User: I want to start with the surface this nanobody covers on its target, the TIR domain-containing protein from Dreissena polymorpha. Here are the two sequences.
Target: MFQYDAYLSYDDHETSLVVRTIHTKLEVDSNLRLNIRDRDFPLGDINALNIVEAISSSRKTILLLSRHSLKNKWCRFEINIAIIEAITTNRPVTVIVYVEDIPARFLPKEVSKLLQDSPVLDFPKDTDASQNAFWNSLKDCISR
Starting nanobody: EVQLVESGGGLVQAGGSLRLSCVASGIDPLTHMMAWYRQPPGNERDWVATILYGRLYYADSVKGRFTVSRDNAKNTLYLQMNSLEPEDTATYYCWDDDNRIWGQGTLVTVSS

Folding the sequences together gives this model.
């Protein structure tokens, strides 16, 4: 039914993490199909139409939250479009992944509300043991 | 039919260099996203490097020592490996992301 299992919302500071780690773990190792703007957007153009199409054609939208993404106007737009998608289609859309610690005072209201209703995961920092649990939880969140 | 064939592996002493090739057939000029992976003996496959359009990404363990390049006229992806260490011993695989296929691999052994 969906063209993609998940759309990834990220700031350019996380592009390396997306291309190297998330792509490997979810697509190469687990055969999921991600929409990754640096690979999948026509001409590489970030615009409202491409974002709306990416979110609507994906089962889930994974929000990679960092201090950079919260200041990025397109990442903020993606959060709002994902909220609208969930309302208009009456389905769970968002999965939240913290790639760094963010004090609650820095979270916009729309993010604070999403934390109450969405799966929230913390990207593992160092150890291989916590990484397996994280990847299994993330794959489970995407499949629902 | 799309096929990837790696070559250039072999035995080399620590500090040496090797150049791996991945020749693609059955695809349009090399696709947007291709990557190198490696599998050390007895271990899981590790990501090494990716080319996405014109951008290059490297694993921390190889950054500064390995370089990815491509020659579209020969439909070939390269991995130049310098300052090789015994930890670089692995079978190296080329990955084509658009077609989701692996090559057969080429063995690199780095001796002390």
């Amino acid at each position: 039914m969906f063209q993609y299992d998940a759309y990834l919302s990220y700031d350019d500071h996380e592009t390396s993490l997306v291309v190297r780690t998330i792509h490997t773990k979810l697509e190469v190792d687990s055969n999921l199909r991600l929409n990754i703007r640096d690979r999948d957007f026509p001409l590489g153009d970030i615009n409202a139409l491409n974002i709306v199409e990416a979110i609507s054609s994906s089962r889930k939208t994974i929000l990679l939250l960092s201090r950079h993404s919260l200041k990025n106007k397109w990442c903020r737009f993606e959060i709002n479009i994902a909220i609208i998608e969930a309302i208009t289609t009456n389905r769970p859309v968002t999965v939240i992944v913290y790639v760094e610690d963010i004090p609650a005072r820095f979270l916009p209201k729309e993010v604070s509300k999403l934390l109450q209703d969405s799966p929230v995961l913390d990207f593992p920092k160092d150890t291989d043991a916590s990484q397996n649990a994280f990847w299994n939880s993330l794959k489970d969140c995407i499949s629902r | 039919e799309v096929q990837l064939v790696e070559s250039g592996g072999g035995l080399v002493q620590a500090g040496g260099s090797l150049r791996l090739s991945c020749v693609a057939s059955g695809i349009d000029p090399l696709t947007h996203m291709m990557a190198w992976y490696r599998q050390p003996p007895g271990n899981e496959r590790d990501w090494v490097a990716t080319i996405l359009y014109g951008r290059l990404y490297y694993a921390d363990s190889v950054k500064g020592r390995f370089t990815v390049s491509r020659d579209n006229a020969k439909n070939t992806l390269y991995l130049q490996m310098n300052s090789l260490e015994p930890e670089d011993t692995a079978t190296y695989y080329c990955w084509d992301d658009d077609n989701r296929i692996w090559g057969q691999g080429t063995l690199v052994t780095v001796s002390s």
Which part of the target does it sit on?

Model: Mostly one helix, plus the loops beside it. Everything here, structures and outcomes alike, is computed, and no assay stands behind it. Residues are numbered sequentially along each chain, not by an antibody scheme. In the starting model, the nanobody's CDR2 reaches target residues Thr15, Ser16 and Val19 at one end of the helix and Asp38 and Arg39 in a loop. Its CDR1 residue Met33 rests on target His23 and Arg39. Its CDR3 covers the helix further along, at His23, Glu27 and Val28, and extends to Asn31, Leu32 and Arg33. The surface is therefore mixed: small greasy patches between charged side chains.

User: Take two CDR2 mutations together, Leu52 to Ile and Tyr57 to Leu. True or false: this variant outperforms the working design in binding the target?

Model: False; it is predicted to underperform by a wide margin, so the starting design stays. Leu52 lies against target Asp38 and Arg39, and Tyr57 against Thr15, Ser16 and Val19. The variant gives no trustworthy pose, so its new contacts can't be read. Losing the aromatic ring at 57 may matter, but the pair doesn't separate the two mutations.

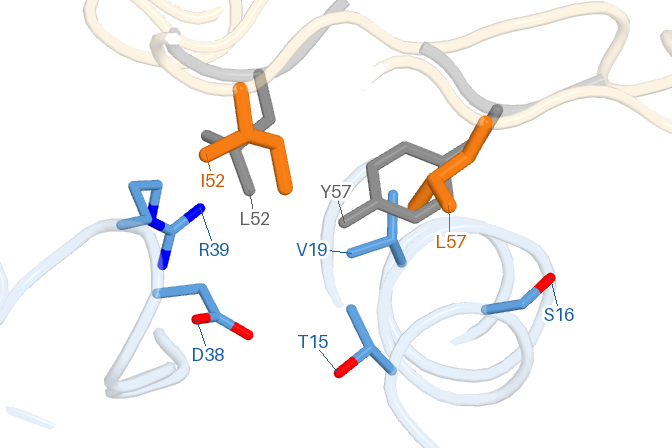
Tyr57 to Leu and Leu52 to Ile, with old side chains in gray, new ones in orange, and target residues Thr15, Ser16, Val19, Asp38 and Arg39 in blue. Each close-up shows one of several predicted models, with close polar atoms joined by dashes; the discussion ignores those that don't recur across predictions.

User: How would you characterise the impact of Tyr57 to Val in CDR2 with Trp95 to Leu in CDR3 on the bound state?

Model: The bound state is predicted to be strongly destabilised, and the working design is unchanged. Tyr57 covers target Thr15, Ser16 and Val19, while Trp95 sits on Val28. Again the model doesn't settle on a dependable arrangement. Both mutations swap a broad aromatic side chain for a smaller aliphatic one, which probably leaves less surface to cover the helix.

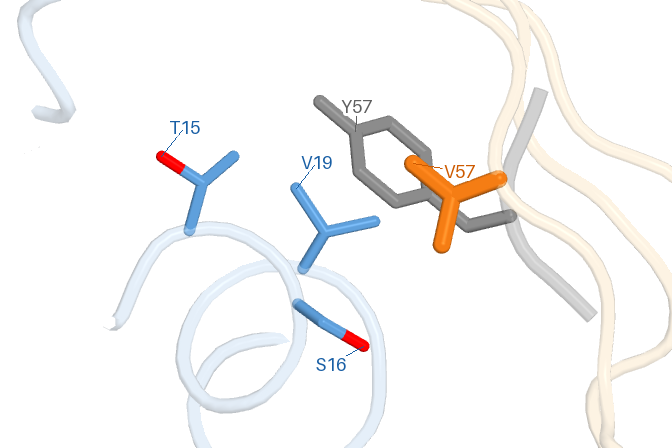
Tyr57 to Val, beside target residues Thr15, Ser16 and Val19.

User: Predict the consequence for target engagement of Leu52 to Pro in CDR2 with Arg100 to Leu in CDR3.

Model: Probably much weaker engagement, so neither mutation is kept. Arg100 forms a salt bridge with target Glu27 and hydrogen bonds around Asn31 and Leu32, though it also lies near the like-charged Arg33. Leu cannot replace those polar contacts, a likely part of the loss. Pro52 could contribute too, and the variant's own interface is too uncertain to tell.

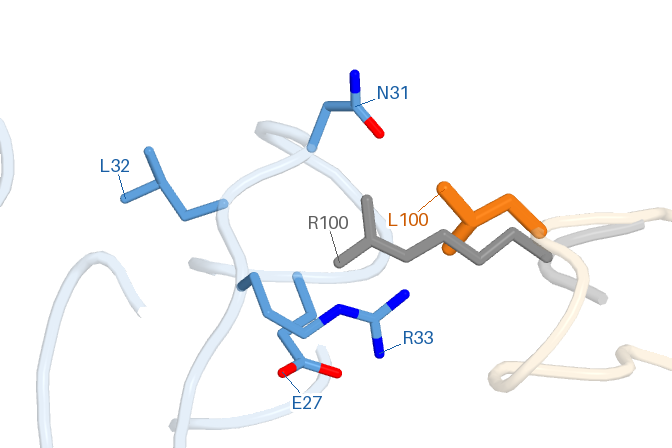
Arg100 to Leu, laid onto the earlier design's pose, with target residues Glu27, Asn31, Leu32 and Arg33.

User: True or false: mutating Tyr53 to Glu and Tyr57 to Phe, both in CDR2, gives a variant that outperforms the working design?

Model: False; the two are predicted to tie, and the working design stays as it was. Tyr53 hydrogen-bonds to the backbone of target Arg39, and Glu53 makes no lasting contact. Phe57 keeps Tyr57's contacts with Thr15, Ser16 and Val19. This suggests that the ring at 57 matters more than its hydroxyl, though an offsetting effect from position 53 can't be excluded.

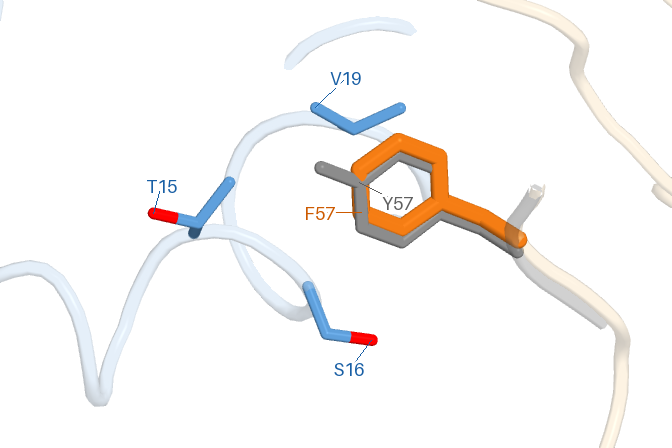
Tyr57 to Phe, beside target residues Thr15, Ser16 and Val19.

User: Now two CDR3 mutations, Trp95 to Val and Asp97 to Leu. How do they affect the bound state?

Model: It is predicted to be strongly destabilised, and both are dropped. Trp95 covers target Val28. Asp97 hydrogen-bonds to His23 and forms a salt bridge with Arg39, despite lying near the like-charged Glu27. No reliable contacts emerge for the replacements. Leu has no charge to offer Arg39, a plausible cause, but the smaller Val95 may share the blame.

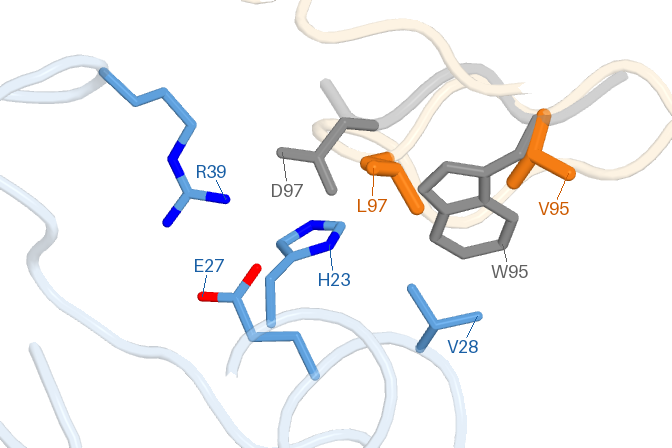
Asp97 to Leu and Trp95 to Val, laid onto the earlier design's pose, with target residues His23, Glu27, Val28 and Arg39.

User: What consequence do you predict for engagement if CDR2 carries Tyr57 to Gln and its neighbour Tyr58 to Arg?

Model: Probably much weaker engagement, with the working design retained. Tyr57 sits on target Thr15, Ser16 and Val19; Tyr58 only grazes Arg20. The variant's pose is too unsure to interpret. Gln57 is polar and lacks a ring, which seems a poor match for Val19, but Arg58 might also harm binding by bringing positive charge towards Arg20.

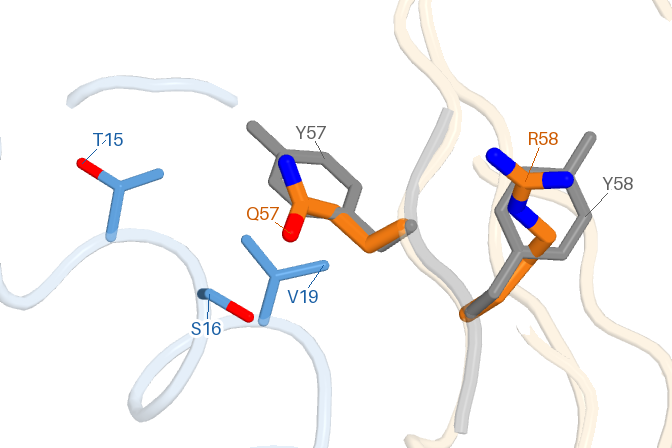
Tyr57 to Gln and Tyr58 to Arg, laid onto the earlier design's pose, with target residues Thr15, Ser16 and Val19.

User: True or false: Leu52 to Lys in CDR2 with Asp97 to Glu in CDR3 outperforms the working design?

Model: False; it is predicted to fall far short, so nothing changes. Leu52 lies against target Asp38 and Arg39, and Asp97 pairs with Arg39 and His23. Glu keeps the negative charge but is longer, while Lys puts a positive charge near Arg39. Either could be at fault, and the model offers no firm interface to decide between them.

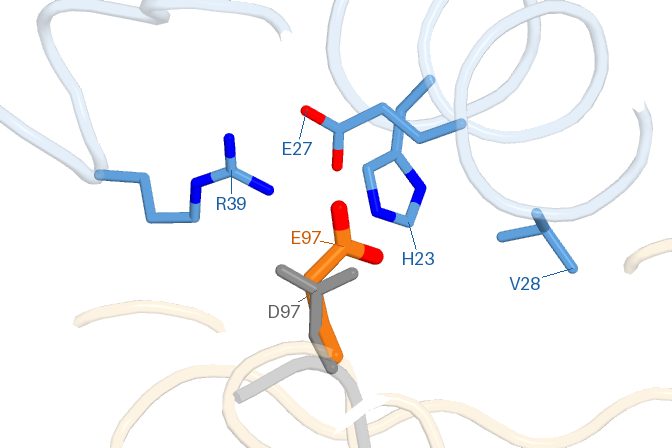
Asp97 to Glu, laid onto the earlier design's pose, with target residues His23, Glu27, Val28 and Arg39.

User: How would His32 to Ile in CDR1 together with Tyr53 to Arg in CDR2 affect the bound state?

Model: The bound state is predicted to be stabilised, and both mutations enter the working design. His32 has no lasting target contact, whereas Ile32 rests against Arg39. Tyr53 hydrogen-bonds only to the backbone of Arg39; the Arg53 side chain reaches the backbone of Asp38, Arg39 and Phe41. That wider polar reach probably helps, though Ile32 may contribute as well.

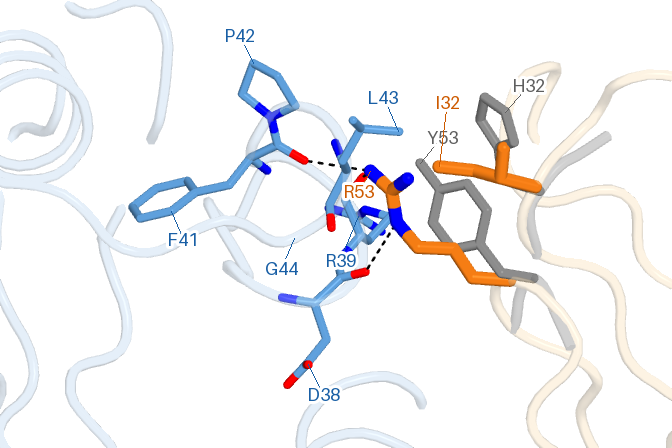
Tyr53 to Arg and His32 to Ile, with target residues Asp38, Arg39, Phe41, Pro42, Leu43 and Gly44.

User: With Ile32 and Arg53 in place, predict the consequence of Met33 to Trp in CDR1 with Gly54 to Ser in CDR2.

Model: Probably stronger engagement, and both mutations are carried forward. Met33 touches target His23 and Arg39; Trp33 keeps those and adds Val19 and Ile36. Position 54 has no steady contact before or after. Elsewhere, the nanobody's Arg100 loses its packing against Arg33. The larger aromatic surface of Trp is the likeliest source of the gain, but Ser54 isn't tested apart from it.

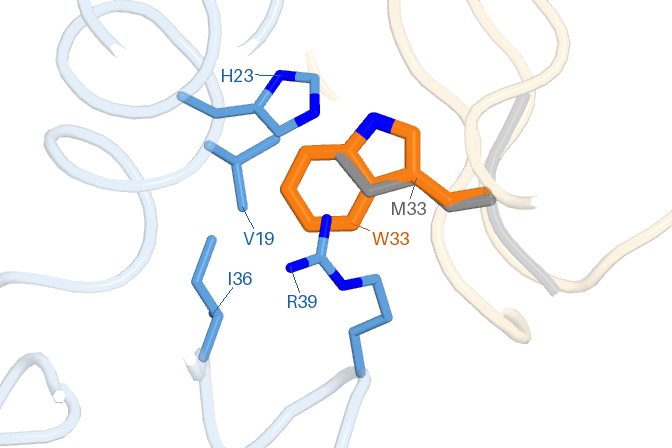
Met33 to Trp, with target residues Val19, His23, Ile36 and Arg39.

User: True or false: returning Trp33 to Met while mutating Asp97 to Glu outperforms the working design?

Model: False; it is predicted to be far worse, so Trp33 and Asp97 remain. Met33 gives up target Val19 and Ile36. Glu97 retains the hydrogen bond to His23 and the salt bridge with Arg39, and Arg100 even regains its packing on Arg33. The lost Trp surface fits the direction of the result, but these contacts don't account for its size.

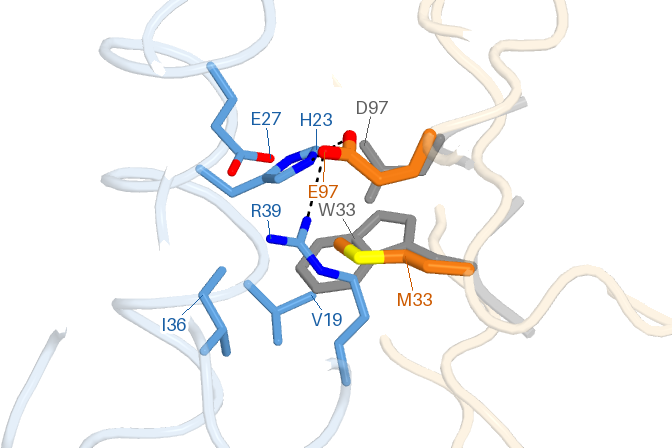
Asp97 to Glu and Trp33 to Met, with target residues Val19, His23, Glu27, Ile36 and Arg39.

User: How would you characterise the impact of Tyr58 to Trp in CDR2 with Arg100 to Gly in CDR3?

Model: The bound state is predicted to be strongly destabilised, and the working design stands. Trp58 gains a hydrogen bond from its own backbone to target Arg20. Gly100, however, contacts nothing steadily, giving up the salt bridge with Glu27 and the hydrogen bonds to Asn31 and Leu32. Losing the charged side chain is the likelier problem, though the mutations were paired.

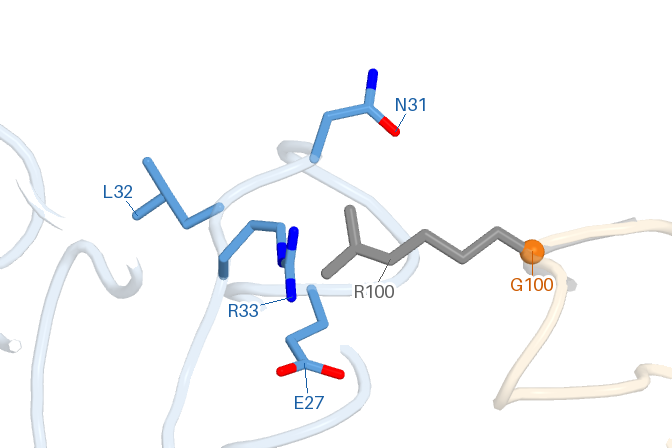
Arg100 to Gly, with target residues Glu27, Asn31, Leu32 and Arg33.

User: Predict the consequence of Tyr57 to Phe in CDR2 with Asp97 to Tyr in CDR3.

Model: Probably much weaker engagement, and neither is adopted. Phe57 holds target Ser16 and Val19 and adds Thr15. Tyr97 touches His23, Glu27 and Arg39 and hydrogen-bonds to the latter two, but the salt bridge with Arg39 is gone, as is Arg100's with Glu27. The lost charge pairing is a reasonable explanation, since Phe57 keeps its contacts.

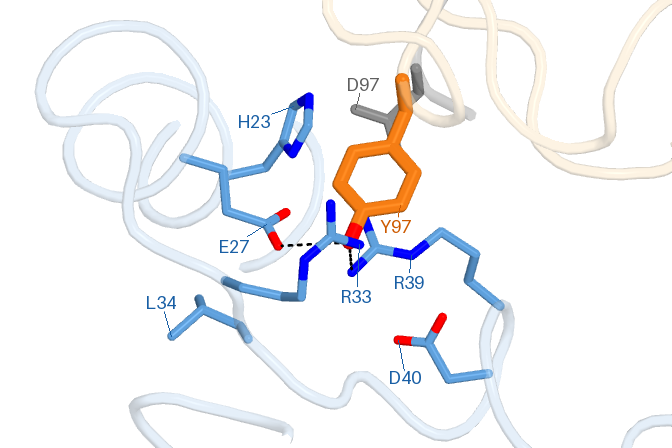
Asp97 to Tyr, with target residues His23, Glu27, Arg33, Leu34, Arg39 and Asp40.

User: True or false: Ile32 to Lys in CDR1 with Tyr57 to His in CDR2 outperforms the working design?

Model: False; it is predicted to underperform, though less drastically than many of the variants above. Ile32 and Tyr57 stay. Lys32 still lies against target Arg39, but now with like charges together, which may be unfavourable. His57 touches Thr15 and Val19 but not Ser16, and the nanobody's Tyr37 loses Val28. The two mutations can't be ranked against each other.

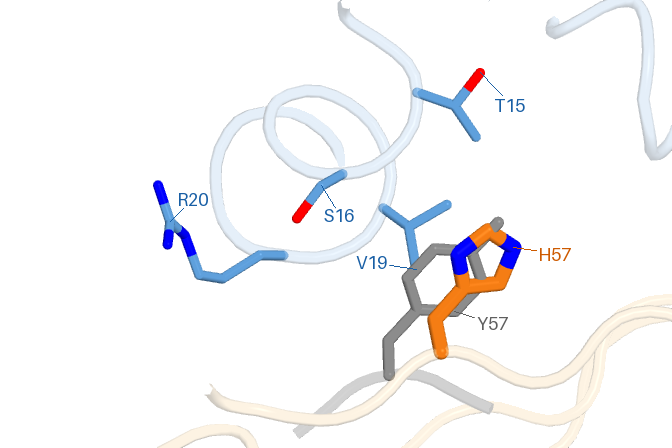
Tyr57 to His, with target residues Thr15, Ser16, Val19 and Arg20.

User: How would Thr50 to Trp in CDR2 and Asp97 to Gln in CDR3 affect the bound state?

Model: It is predicted to be strongly destabilised, leaving the working design alone. Thr50 sits on target Val19, and Asp97 pairs with Arg39 and His23. No believable pose shows what replaces them. Gln can't form a salt bridge with Arg39, which may explain much of the drop, but a bulky Trp50 could also be poorly accommodated.

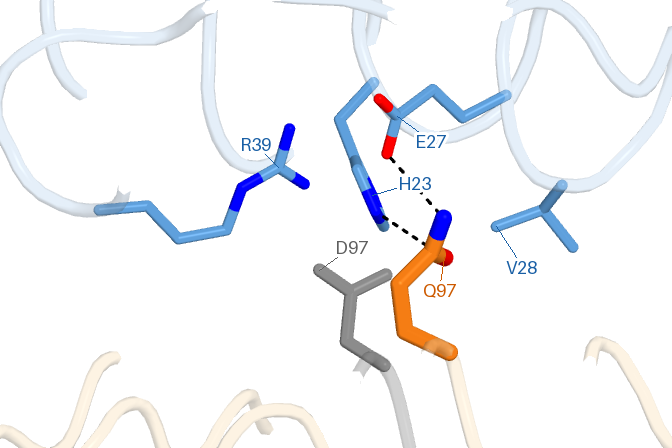
Asp97 to Gln, with target residues His23, Glu27, Val28 and Arg39.

User: Predict the consequence of Thr31 to Ser in CDR1 with Tyr57 to Phe in CDR2.

Model: Probably stronger engagement, and both mutations join the working design. Position 31 makes no steady contact either way. Phe57 holds target Ser16 and Val19 and adds Thr15, while Arg53 gains packing on Leu43. A less polar ring may suit this patch, but Phe57 showed no net gain when paired with Glu53, so its share is uncertain.

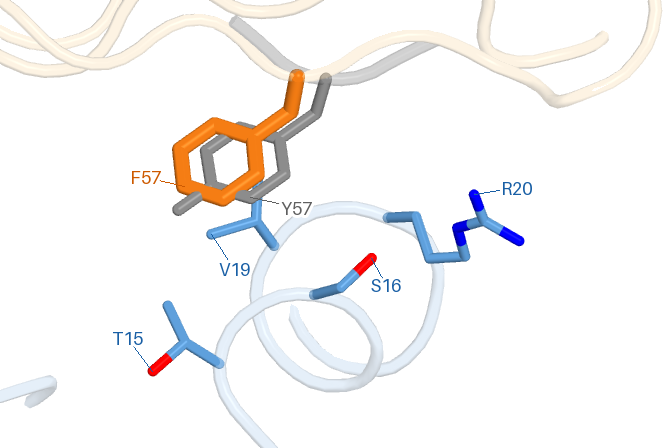
Tyr57 to Phe, with target residues Thr15, Ser16, Val19 and Arg20.

User: True or false: Tyr58 to Ser with Ala59 to Gly, both in CDR2, outperforms the working design?

Model: False; the two are predicted to tie, so Tyr58 and Ala59 are kept. Both only skim target Arg20. Ser58 loses that faint touch and Gly59 retains it. With so little contact at stake, a neutral result is unsurprising.

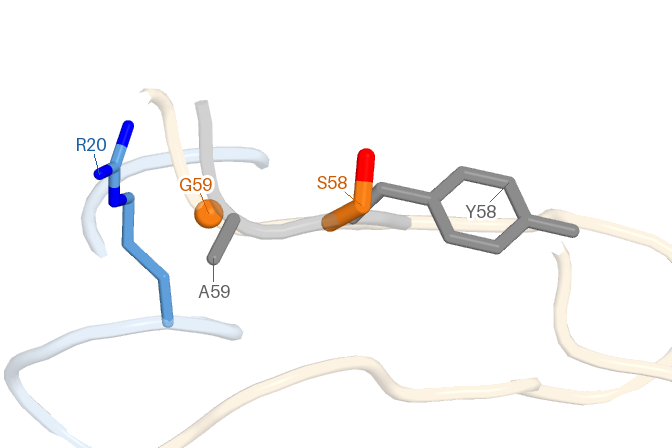
Tyr58 to Ser and Ala59 to Gly, with target residue Arg20.

User: Which design comes out best overall, and what does this target want from a binder?

Model: The best is the working design with Ser31, Ile32, Trp33, Arg53, Ser54 and Phe57, predicted to be far better than the start.
Best design: EVQLVESGGGLVQAGGSLRLSCVASGIDPLSIWMAWYRQPPGNERDWVATILRSRLFYADSVKGRFTVSRDNAKNTLYLQMNSLEPEDTATYYCWDDDNRIWGQGTLVTVSS

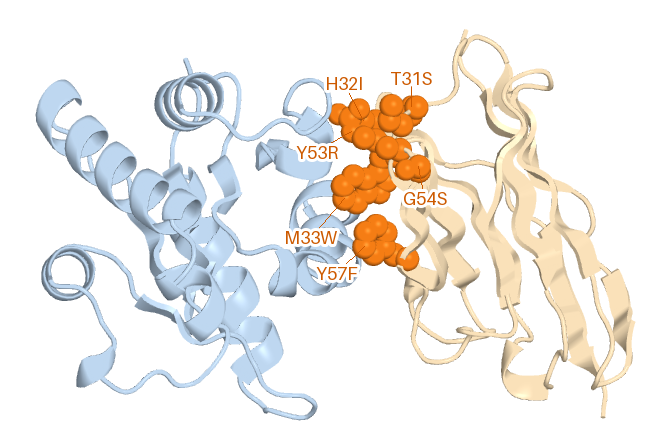
The whole final complex, target in pale blue and nanobody in pale orange, with side chains that differ from the start as orange spheres.

The predictions favor an aromatic side chain at 57, over target Thr15, Ser16 and Val19: Phe or Tyr, since Leu, Val, Gln and His all appear in losing variants. They favor a broad Trp at 33, spanning Val19, His23, Ile36 and Arg39, and Arg at 53, reaching the loop backbone from Asp38 to Phe41. Ile looks preferable to Lys at 32.

In CDR3, keep Asp97 for Arg39 and His23, Arg100 for Glu27 and the Asn31–Leu32 loop, and Trp95 for Val28. Every replacement tried at these three positions belongs to a variant predicted to be far worse. The same is true of Leu52, beside Asp38 and Arg39, and of Thr50's change to Trp. Avoid stripping out those charges or shrinking the aromatics. Small changes at 58 and 59 look tolerable.

Mutations were always made in pairs, so these are leanings about single positions, not proofs, and whether any of these designs really binds remains unknown.